The target was a YolD-like family protein from Hymenobacteraceae.

Target sequence: METSHLHPHLVDKEDIPQLKFAHEDVLTDKIEKVKRLHDLKWAAHLGNEYHGKVNILFQTETGDVKRVETTIWAYDQDFVTLKSGTVMPVRCIISIEHI

Starting nanobody, numbered sequentially: QVQLQESGGGLVQAGGSLRLSCAASGYTISDDNDGWYRQAPGKEREFVAAIESSGDTRYADSVKGRFTISRDNAKNTVYLQMNSLKPEDTAVYYCAAGLSLYPPRQYWGQGTQVTVSS

Computed backbone of the complex, before any changes:
Amino acid sequence: METSHLHPHLVDKEDIPQLKFAHEDVLTDKIEKVKRLHDLKWAAHLGNEYHGKVNILFQTETGDVKRVETTIWAYDQDFVTLKSGTVMPVRCIISIEHI
Amino acid sequence: QVQLQESGGGLVQAGGSLRLSCAASGYTISDDNDGWYRQAPGKEREFVAAIESSGDTRYADSVKGRFTISRDNAKNTVYLQMNSLKPEDTAVYYCAAGLSLYPPRQYWGQGTQVTVSS
Repeated sequence: METSHLHPHLVDKEDIPQLKFAHEDVLTDKIEKVKRLHDLKWAAHLGNEYHGKVNILFQTETGDVKRVETTIWAYDQDFVTLKSGTVMPVRCIISIEHI
Repeated sequence: QVQLQESGGGLVQAGGSLRLSCAASGYTISDDNDGWYRQAPGKEREFVAAIESSGDTRYADSVKGRFTISRDNAKNTVYLQMNSLKPEDTAVYYCAAGLSLYPPRQYWGQGTQVTVSS
């Protein structure tokens, strides 16, 4: 069965509002949660000062892992706002990577 | 401390209009990007409109041509004029600020209910 070749699917940022996200925080380790918020801080700074994009790895409610390339506008402990205006819950975010 | 207070929500018939206000304290709205978001029961919070420090505006496709965001720097207040309201616009509307602050943490108001009856 060929389903074993699952790769994080790159999602257009315009499709994000159609998605449903993980209901519980995808990270369980407190140190990883702190790092995620720290990474959101530098990513939002990058987006606001330099219009730089990041790669956000996130999990849907069905457990699928996906990626989106976008500029982060702002964040708080509960939500990330993307440059498109869309919000994502922080709980669904696995990692943020510089592109 | 940054505080945002929404007002102007209410019950209105479809096709009607409402004007929402978001009064800010603890920062100056002209120095930042501000926005309006909404959340209906059982749904995720969604973008409605934003106004940048430059004055440039942006709208969700579902509200373009019907909603207008503006601000009054003298009153430190952001507005959302909502015309041609539809039942689908029923939601709690939230003001958001700090979209470009350093550190770029966003702040939310407590929300104001808009209910559009058919």

All structures here were computed, so every effect on binding should be read as a prediction rather than a measurement.

The first design combined S100D, P104A and Q106R in the binder's CDR3 and was predicted to bind worse than the starting nanobody, which remained the baseline. Ser100 had only grazed target Asn48, while Pro104 lay against Ala44 and His45 in a target helix. Gln106 had been far more involved, hydrogen bonding to the target's Thr81 and to the backbone of its Tyr75 and Phe79. The variant could not be placed reliably on the target. Disrupting those bonds may have contributed, but no mutation was isolated.

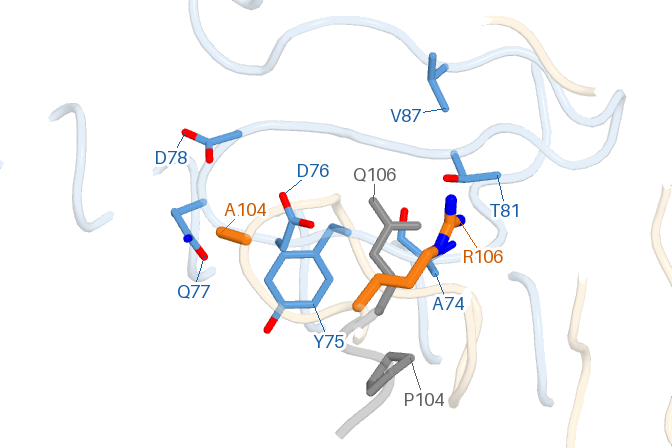
Q106R and P104A are overlaid on the baseline pose near target Tyr75, Asp76 and Thr81, with old side chains gray, new ones orange and target residues blue. Only one of the repeated predictions is pictured each time, with dashes for its possible hydrogen bonds; some don't hold up in repeat predictions, and the text doesn't count them.

L101S and P104G, both in CDR3, were predicted to improve binding. Leu101 had made no lasting contact, whereas Ser101 formed a backbone hydrogen bond with target Asn48. Gly104 gave up the proline's contacts with the helix but paired backbone to backbone with target Tyr75. Proline lacks an amide hydrogen, so replacing it may have let the loop pair with this strand. Binder Ser100 also came to rest on target Trp73. Both mutations entered the baseline.

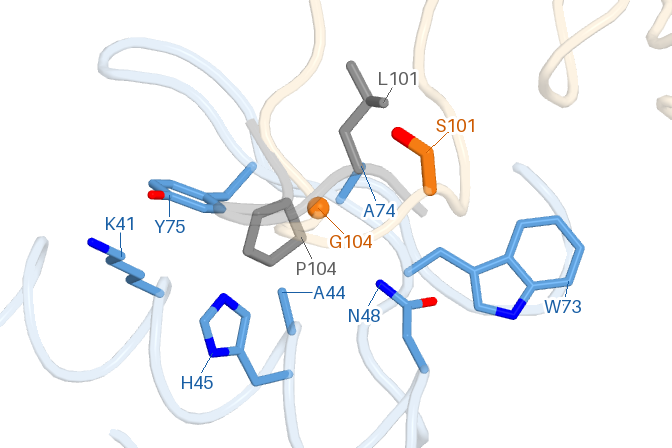
P104G and L101S are shown with target Ala44, His45, Asn48 and Tyr75.

With R58G in CDR2 and G104Y and Q106P in CDR3, predicted affinity increased. Tyr104 kept the backbone pairing with target Tyr75, laid its side chain against the target's Ala44, His45, Asn48 and Ala74, and hydrogen bonded to Glu49. A broad ring with a polar tip seemed well suited to this partly polar surface. Pro106 lost the glutamine's hydrogen bonds but stayed against target Ala74 and Tyr75, perhaps stiffening the loop, while Gly58 lost the arginine's bond to the backbone of target Ser84. The tyrosine plausibly outweighed these losses, although its share was not tested alone. All three mutations were carried forward.

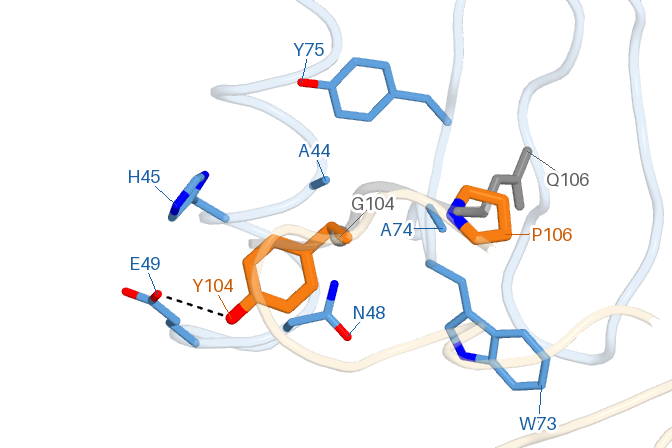
G104Y and Q106P are shown with target His45, Asn48, Glu49 and Tyr75.

The next design carried N33A in CDR1 with L99E and P106A in CDR3, and was predicted to bind far worse. Binder Asn33 and Leu99 had both touched target Trp73, with Leu99 also reaching Thr81, and Pro106 had rested on target Ala74 and Tyr75. No credible complex emerged. Trimming two side chains while putting a charge beside the indole ring probably weakened this largely nonpolar patch. The baseline was kept.

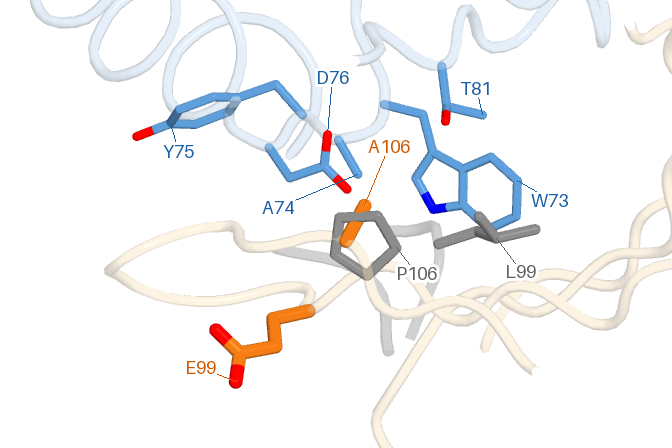
P106A and L99E are shown with target Trp73, Ala74, Tyr75 and Thr81.

N33S with Y104W was predicted to impair binding severely, and the pair was dropped. The binder no longer had a well-defined position on the target. Tryptophan is aromatic but bulkier than tyrosine and lacks the hydroxyl suited to target Glu49, while serine may have been too short to replace Asn33 against target Trp73. Either change could have been responsible.

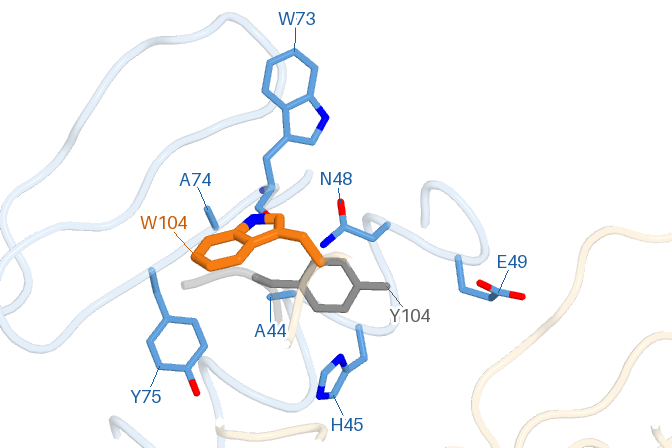
Y104W is shown with target Ala44, His45, Asn48 and Glu49.

For S100W, Y104R and R105Y together, predicted affinity decreased sharply. Ser100 had sat against target Trp73, where a much larger residue may not have fitted. Arginine at 104 might in principle have paired with target Glu49, but it removed the ring that covered the helix. Arg105 had touched target Tyr75 and Asp76 and hydrogen bonded to the Tyr75 backbone. The variant's placement was too uncertain to separate these effects, and the baseline stood.

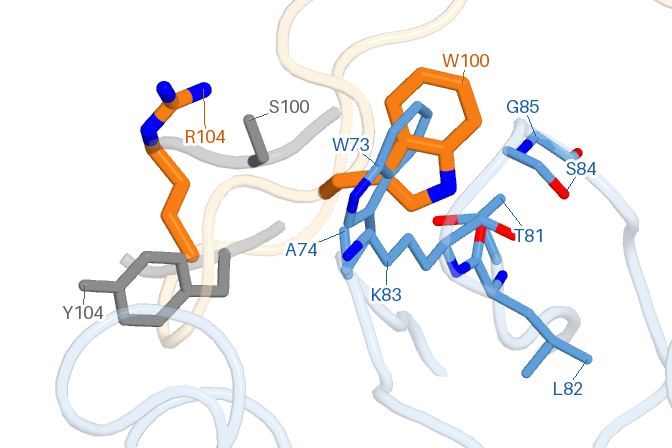
Y104R and S100W are overlaid on the baseline pose near target Trp73, Ala74 and Thr81.

Combining S100P, Y104A and P106A was predicted to be very harmful, so none was retained. The modelling gave no dependable binding arrangement. Alanine could not span the target helix from Ala44 to Glu49 as Tyr104 had. Removing a proline beside target Tyr75 while adding one beside Trp73 may also have reshaped CDR3.

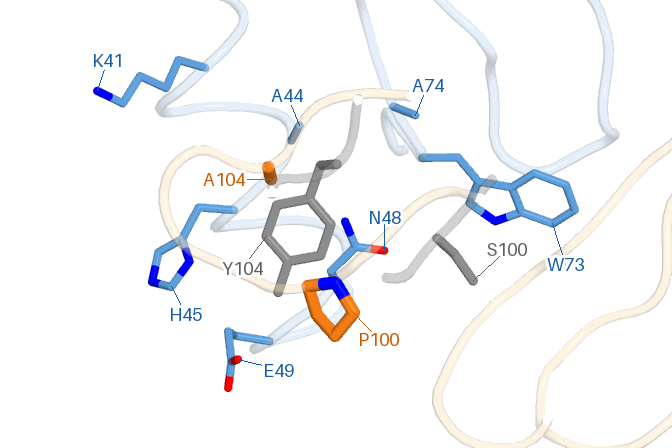
Y104A and S100P are shown with target His45, Asn48, Glu49 and Trp73.

A design bearing N33V, P103D and R105N was predicted to bind much worse and was set aside. It had no trustworthy docked structure. Branched valine may have fitted target Trp73 less well than Asn33, and asparagine at 105 lacked the arginine's reach and positive charge near target Asp76. Pro103 had made no persistent contact, so any role it had was probably in shaping the loop.

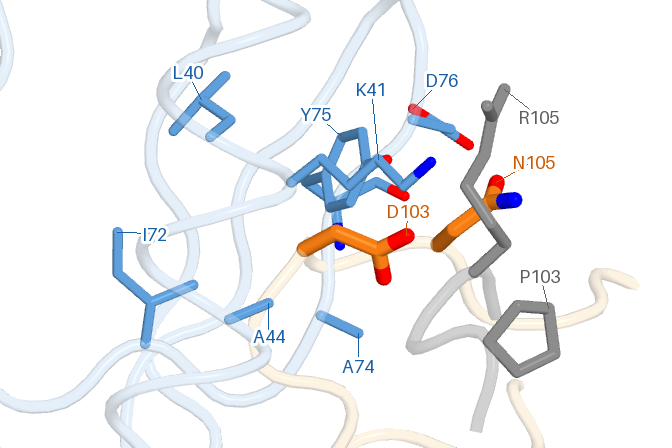
R105N and P103D are overlaid on the baseline pose near target Lys41, Tyr75 and Asp76.

Y102Q and P103D, neighbours in CDR3, were predicted to impair binding greatly. Tyr102 had leaned on target His45, and Pro103 had no regular partner, yet the whole binding arrangement became uncertain. So small a set of contacts hardly explained the result, and a change in loop shape was a possible cause. The baseline was unchanged.

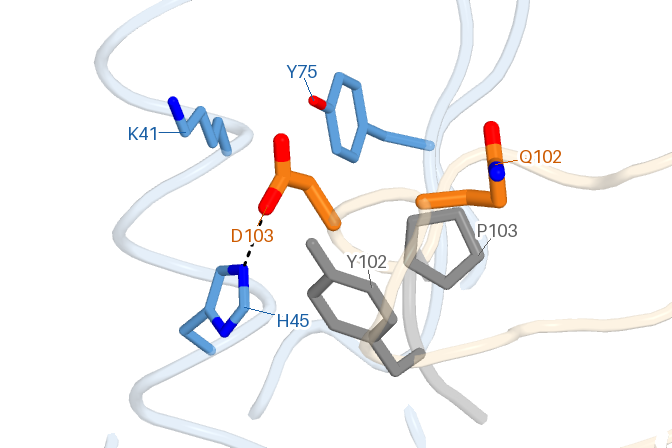
P103D and Y102Q are shown with target Lys41, His45 and Tyr75.

The single mutation N33G was predicted to be strongly harmful. It removed the CDR1 side chain that had touched target Trp73, and no reliable complex remained. This result could be assigned to one position, although glycine may have acted by loosening the backbone as well as by removing the contact. It also suggested that the earlier alanine, serine and valine mutations here could have contributed to those designs' losses. Asn33 stayed.

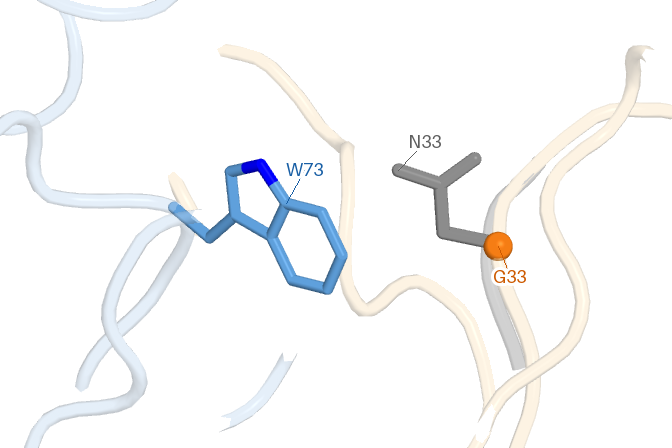
N33G is overlaid on the baseline pose beside target Trp73.

When Y102W, Y104E and R105N were introduced, predicted affinity decreased steeply. The variant lacked a convincing pose and was not kept. Glutamate replaced the Tyr104 ring with a negative charge near target Glu49, while asparagine removed a positive charge near target Asp76. Both changes probably suited these acidic residues poorly, and the effect of a larger ring beside target His45 could not be distinguished.

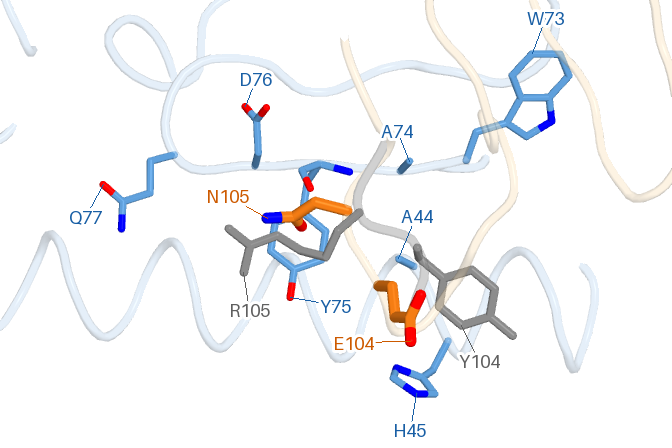
Y104E and R105N are overlaid on the baseline pose near target His45, Tyr75 and Asp76.

The combination of Y102Q, Y104N and P106F was predicted to bind far worse, leaving the baseline in place. Both tyrosines that had touched target His45 became amides, which can hydrogen bond but offer less surface. Phenylalanine also put a bulky group where compact Pro106 had met target Ala74 and Tyr75. These remained possible explanations, since the complex could not be modelled with confidence.

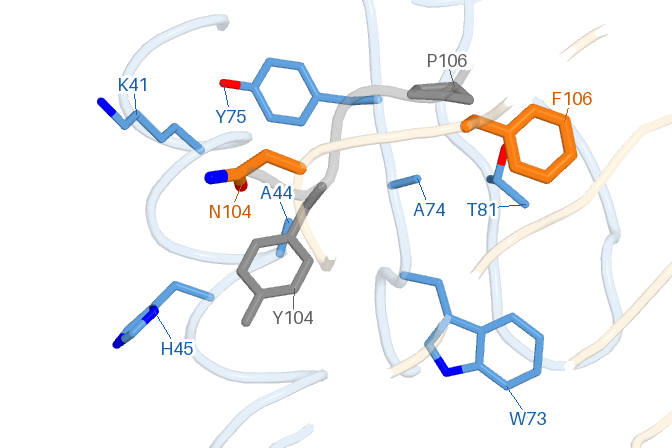
Y104N and P106F are shown with target His45, Ala74 and Tyr75.

G98F, L99R and Y104A in CDR3 were together predicted to impair binding heavily and were discarded. Gly98 had only brushed target Ala74, but there may have been little room for a phenyl ring. Arginine brought a charge to the leucine's site on target Trp73 and Thr81, and alanine stripped away the tyrosine's helix contacts. No clear binding mode survived.

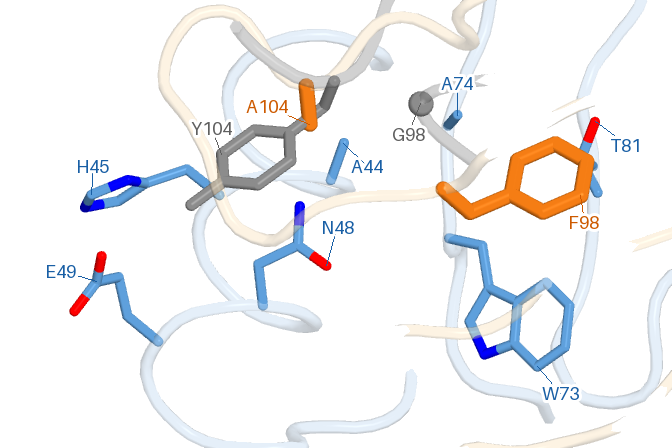
Y104A and G98F are shown with target His45, Glu49, Trp73 and Ala74.

G58H, made alone in CDR2, was predicted to be helpful. Glycine had offered the target no consistent contact, whereas histidine rested against Ser84 in a target loop. Binder Ala50 and Glu52 also gained contacts with target Trp73, suggesting that the added ring helped seat this side of the nanobody. This design became the baseline.

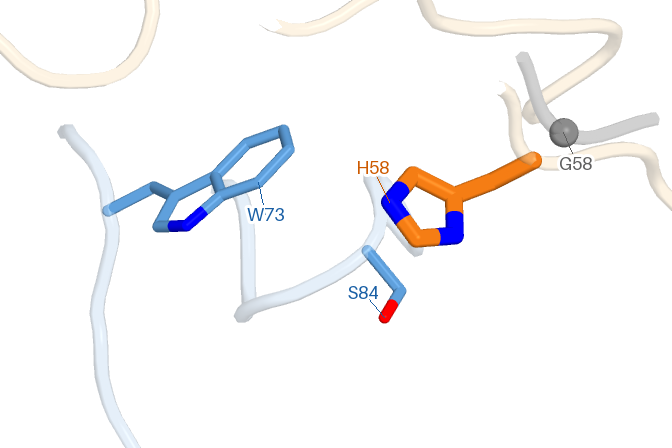
G58H is shown with target Trp73 and Ser84.

With N33F, L99M and S100T, predicted affinity decreased. Phe33 still touched target Trp73 and also reached Gly85, but Met99 kept only target Thr81, and Thr100 lacked the hydrogen bond that Ser100 made to target Asn48 in this baseline. Binder Ala50 and Glu52 lost Trp73, and Phe47 lost target Thr86. The larger ring at 33 may have displaced its neighbours, though the other mutations could also have shifted the fit. None was adopted.

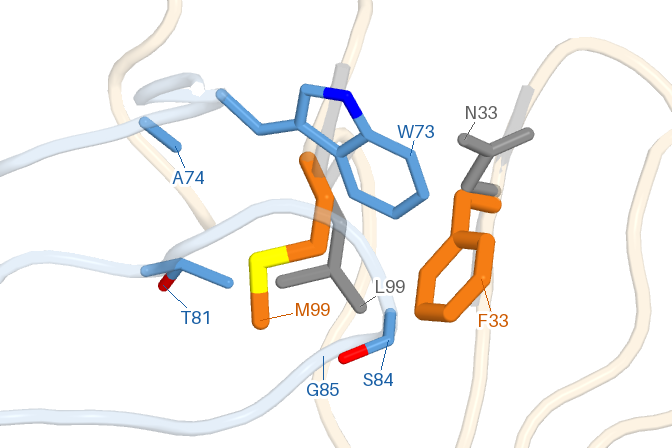
L99M and N33F are shown with target Trp73, Thr81 and Gly85.

L99I and R105E were predicted to impair binding, so the baseline held. Isoleucine preserved the leucine's contacts with target Trp73 and Thr81. Glu105 still touched target Tyr75 but lost both the hydrogen bond to its backbone and the contact with Asp76, as might be expected of an acid that cannot donate that bond and repels aspartate. Binder Ala50 and Ser100 also slipped off target Trp73, and Pro106 off Tyr75, so a contribution from isoleucine's different shape could not be excluded.

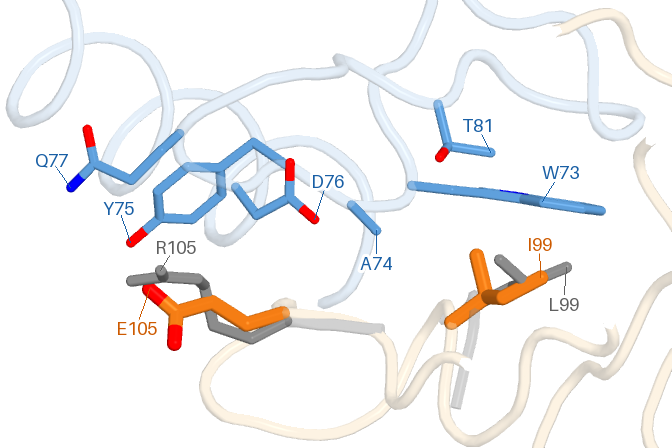
L99I and R105E are shown with target Trp73, Tyr75, Asp76 and Thr81.

A design with D56S and H58N in CDR2 and Y104A in CDR3 was predicted to bind worse and was not kept. Position 56 had no stable contact before or after, and Asn58 still touched target Ser84. Ala104 retained the backbone pairing with target Tyr75 and touched Ala74, but lost the target's Ala44, His45, Asn48 and Glu49. That loss was the likeliest cause. A pose persisted here, so the absence of Tyr104 did not always abolish the modelled complex.

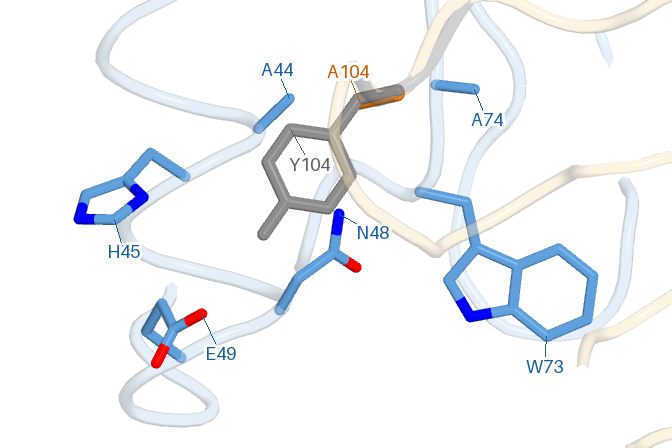
Y104A is shown with target Ala44, His45, Asn48, Glu49 and Ala74.

Pairing H58T with R105K was predicted to be harmful, and the baseline was retained. Thr58 maintained contact with target Ser84. Lys105 kept the positive charge and still touched target Tyr75, but lost the backbone hydrogen bond and the contact with target Asp76. Arginine's longer reach and flat guanidinium group may therefore have mattered beyond its charge, although the smaller residue at 58 could have shared the cost.

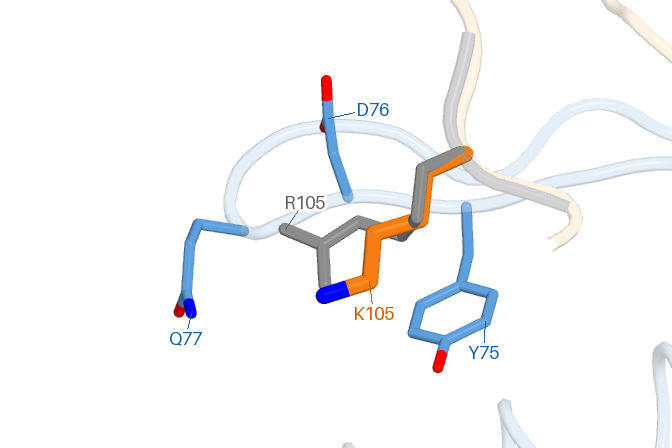
R105K is shown with target Tyr75, Asp76 and Gln77.

The best design overall was the one completed by G58H. It differed from the start by R58H, L101S, P104Y and Q106P, had a confidently modelled interface, and was predicted to bind far better.

Its sequence was: QVQLQESGGGLVQAGGSLRLSCAASGYTISDDNDGWYRQAPGKEREFVAAIESSGDTHYADSVKGRFTISRDNAKNTVYLQMNSLKPEDTAVYYCAAGLSSYPYRPYWGQGTQVTVSS

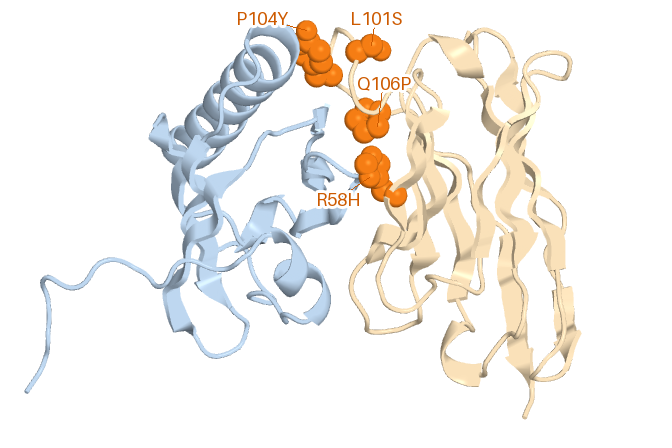
The final complex is shown with the target pale blue, the binder pale orange and the side chains that differ from the start as orange spheres.

The predictions favored a binder that surrounded target Trp73 and joined the adjoining strand to the nearby helix. Around Trp73, they favored Asn33, a nonpolar Leu99 and a small Ser100 able to hydrogen bond to target Asn48, supported by Ala50 and Glu52. At binder position 104 they favored tyrosine, whose backbone paired with target Tyr75 while its side chain covered the helix and reached Glu49. Arginine suited position 105 beside target Tyr75 and Asp76, compact proline suited 106, and histidine at 58 supplied a contact with target Ser84.

The binder's framework, which was never mutated, carried the rest of the interface. Tyr37 and Phe47 lay along the target strand from Gly85 to Val87, Glu44 formed a salt bridge with target Arg91, and Arg45 and Trp108 met target Phe79, with Trp108 also hydrogen bonding to target Asp76.

The predictions disfavored glycine at binder position 33 most directly. Evidence from combined mutations also argued against other replacements of Asn33, charges at 99, acids facing target Glu49 or Asp76, exchanging Tyr104 or Arg105 even for similar residues, and disturbing Tyr102 and Pro103, which may have helped hold CDR3 in shape.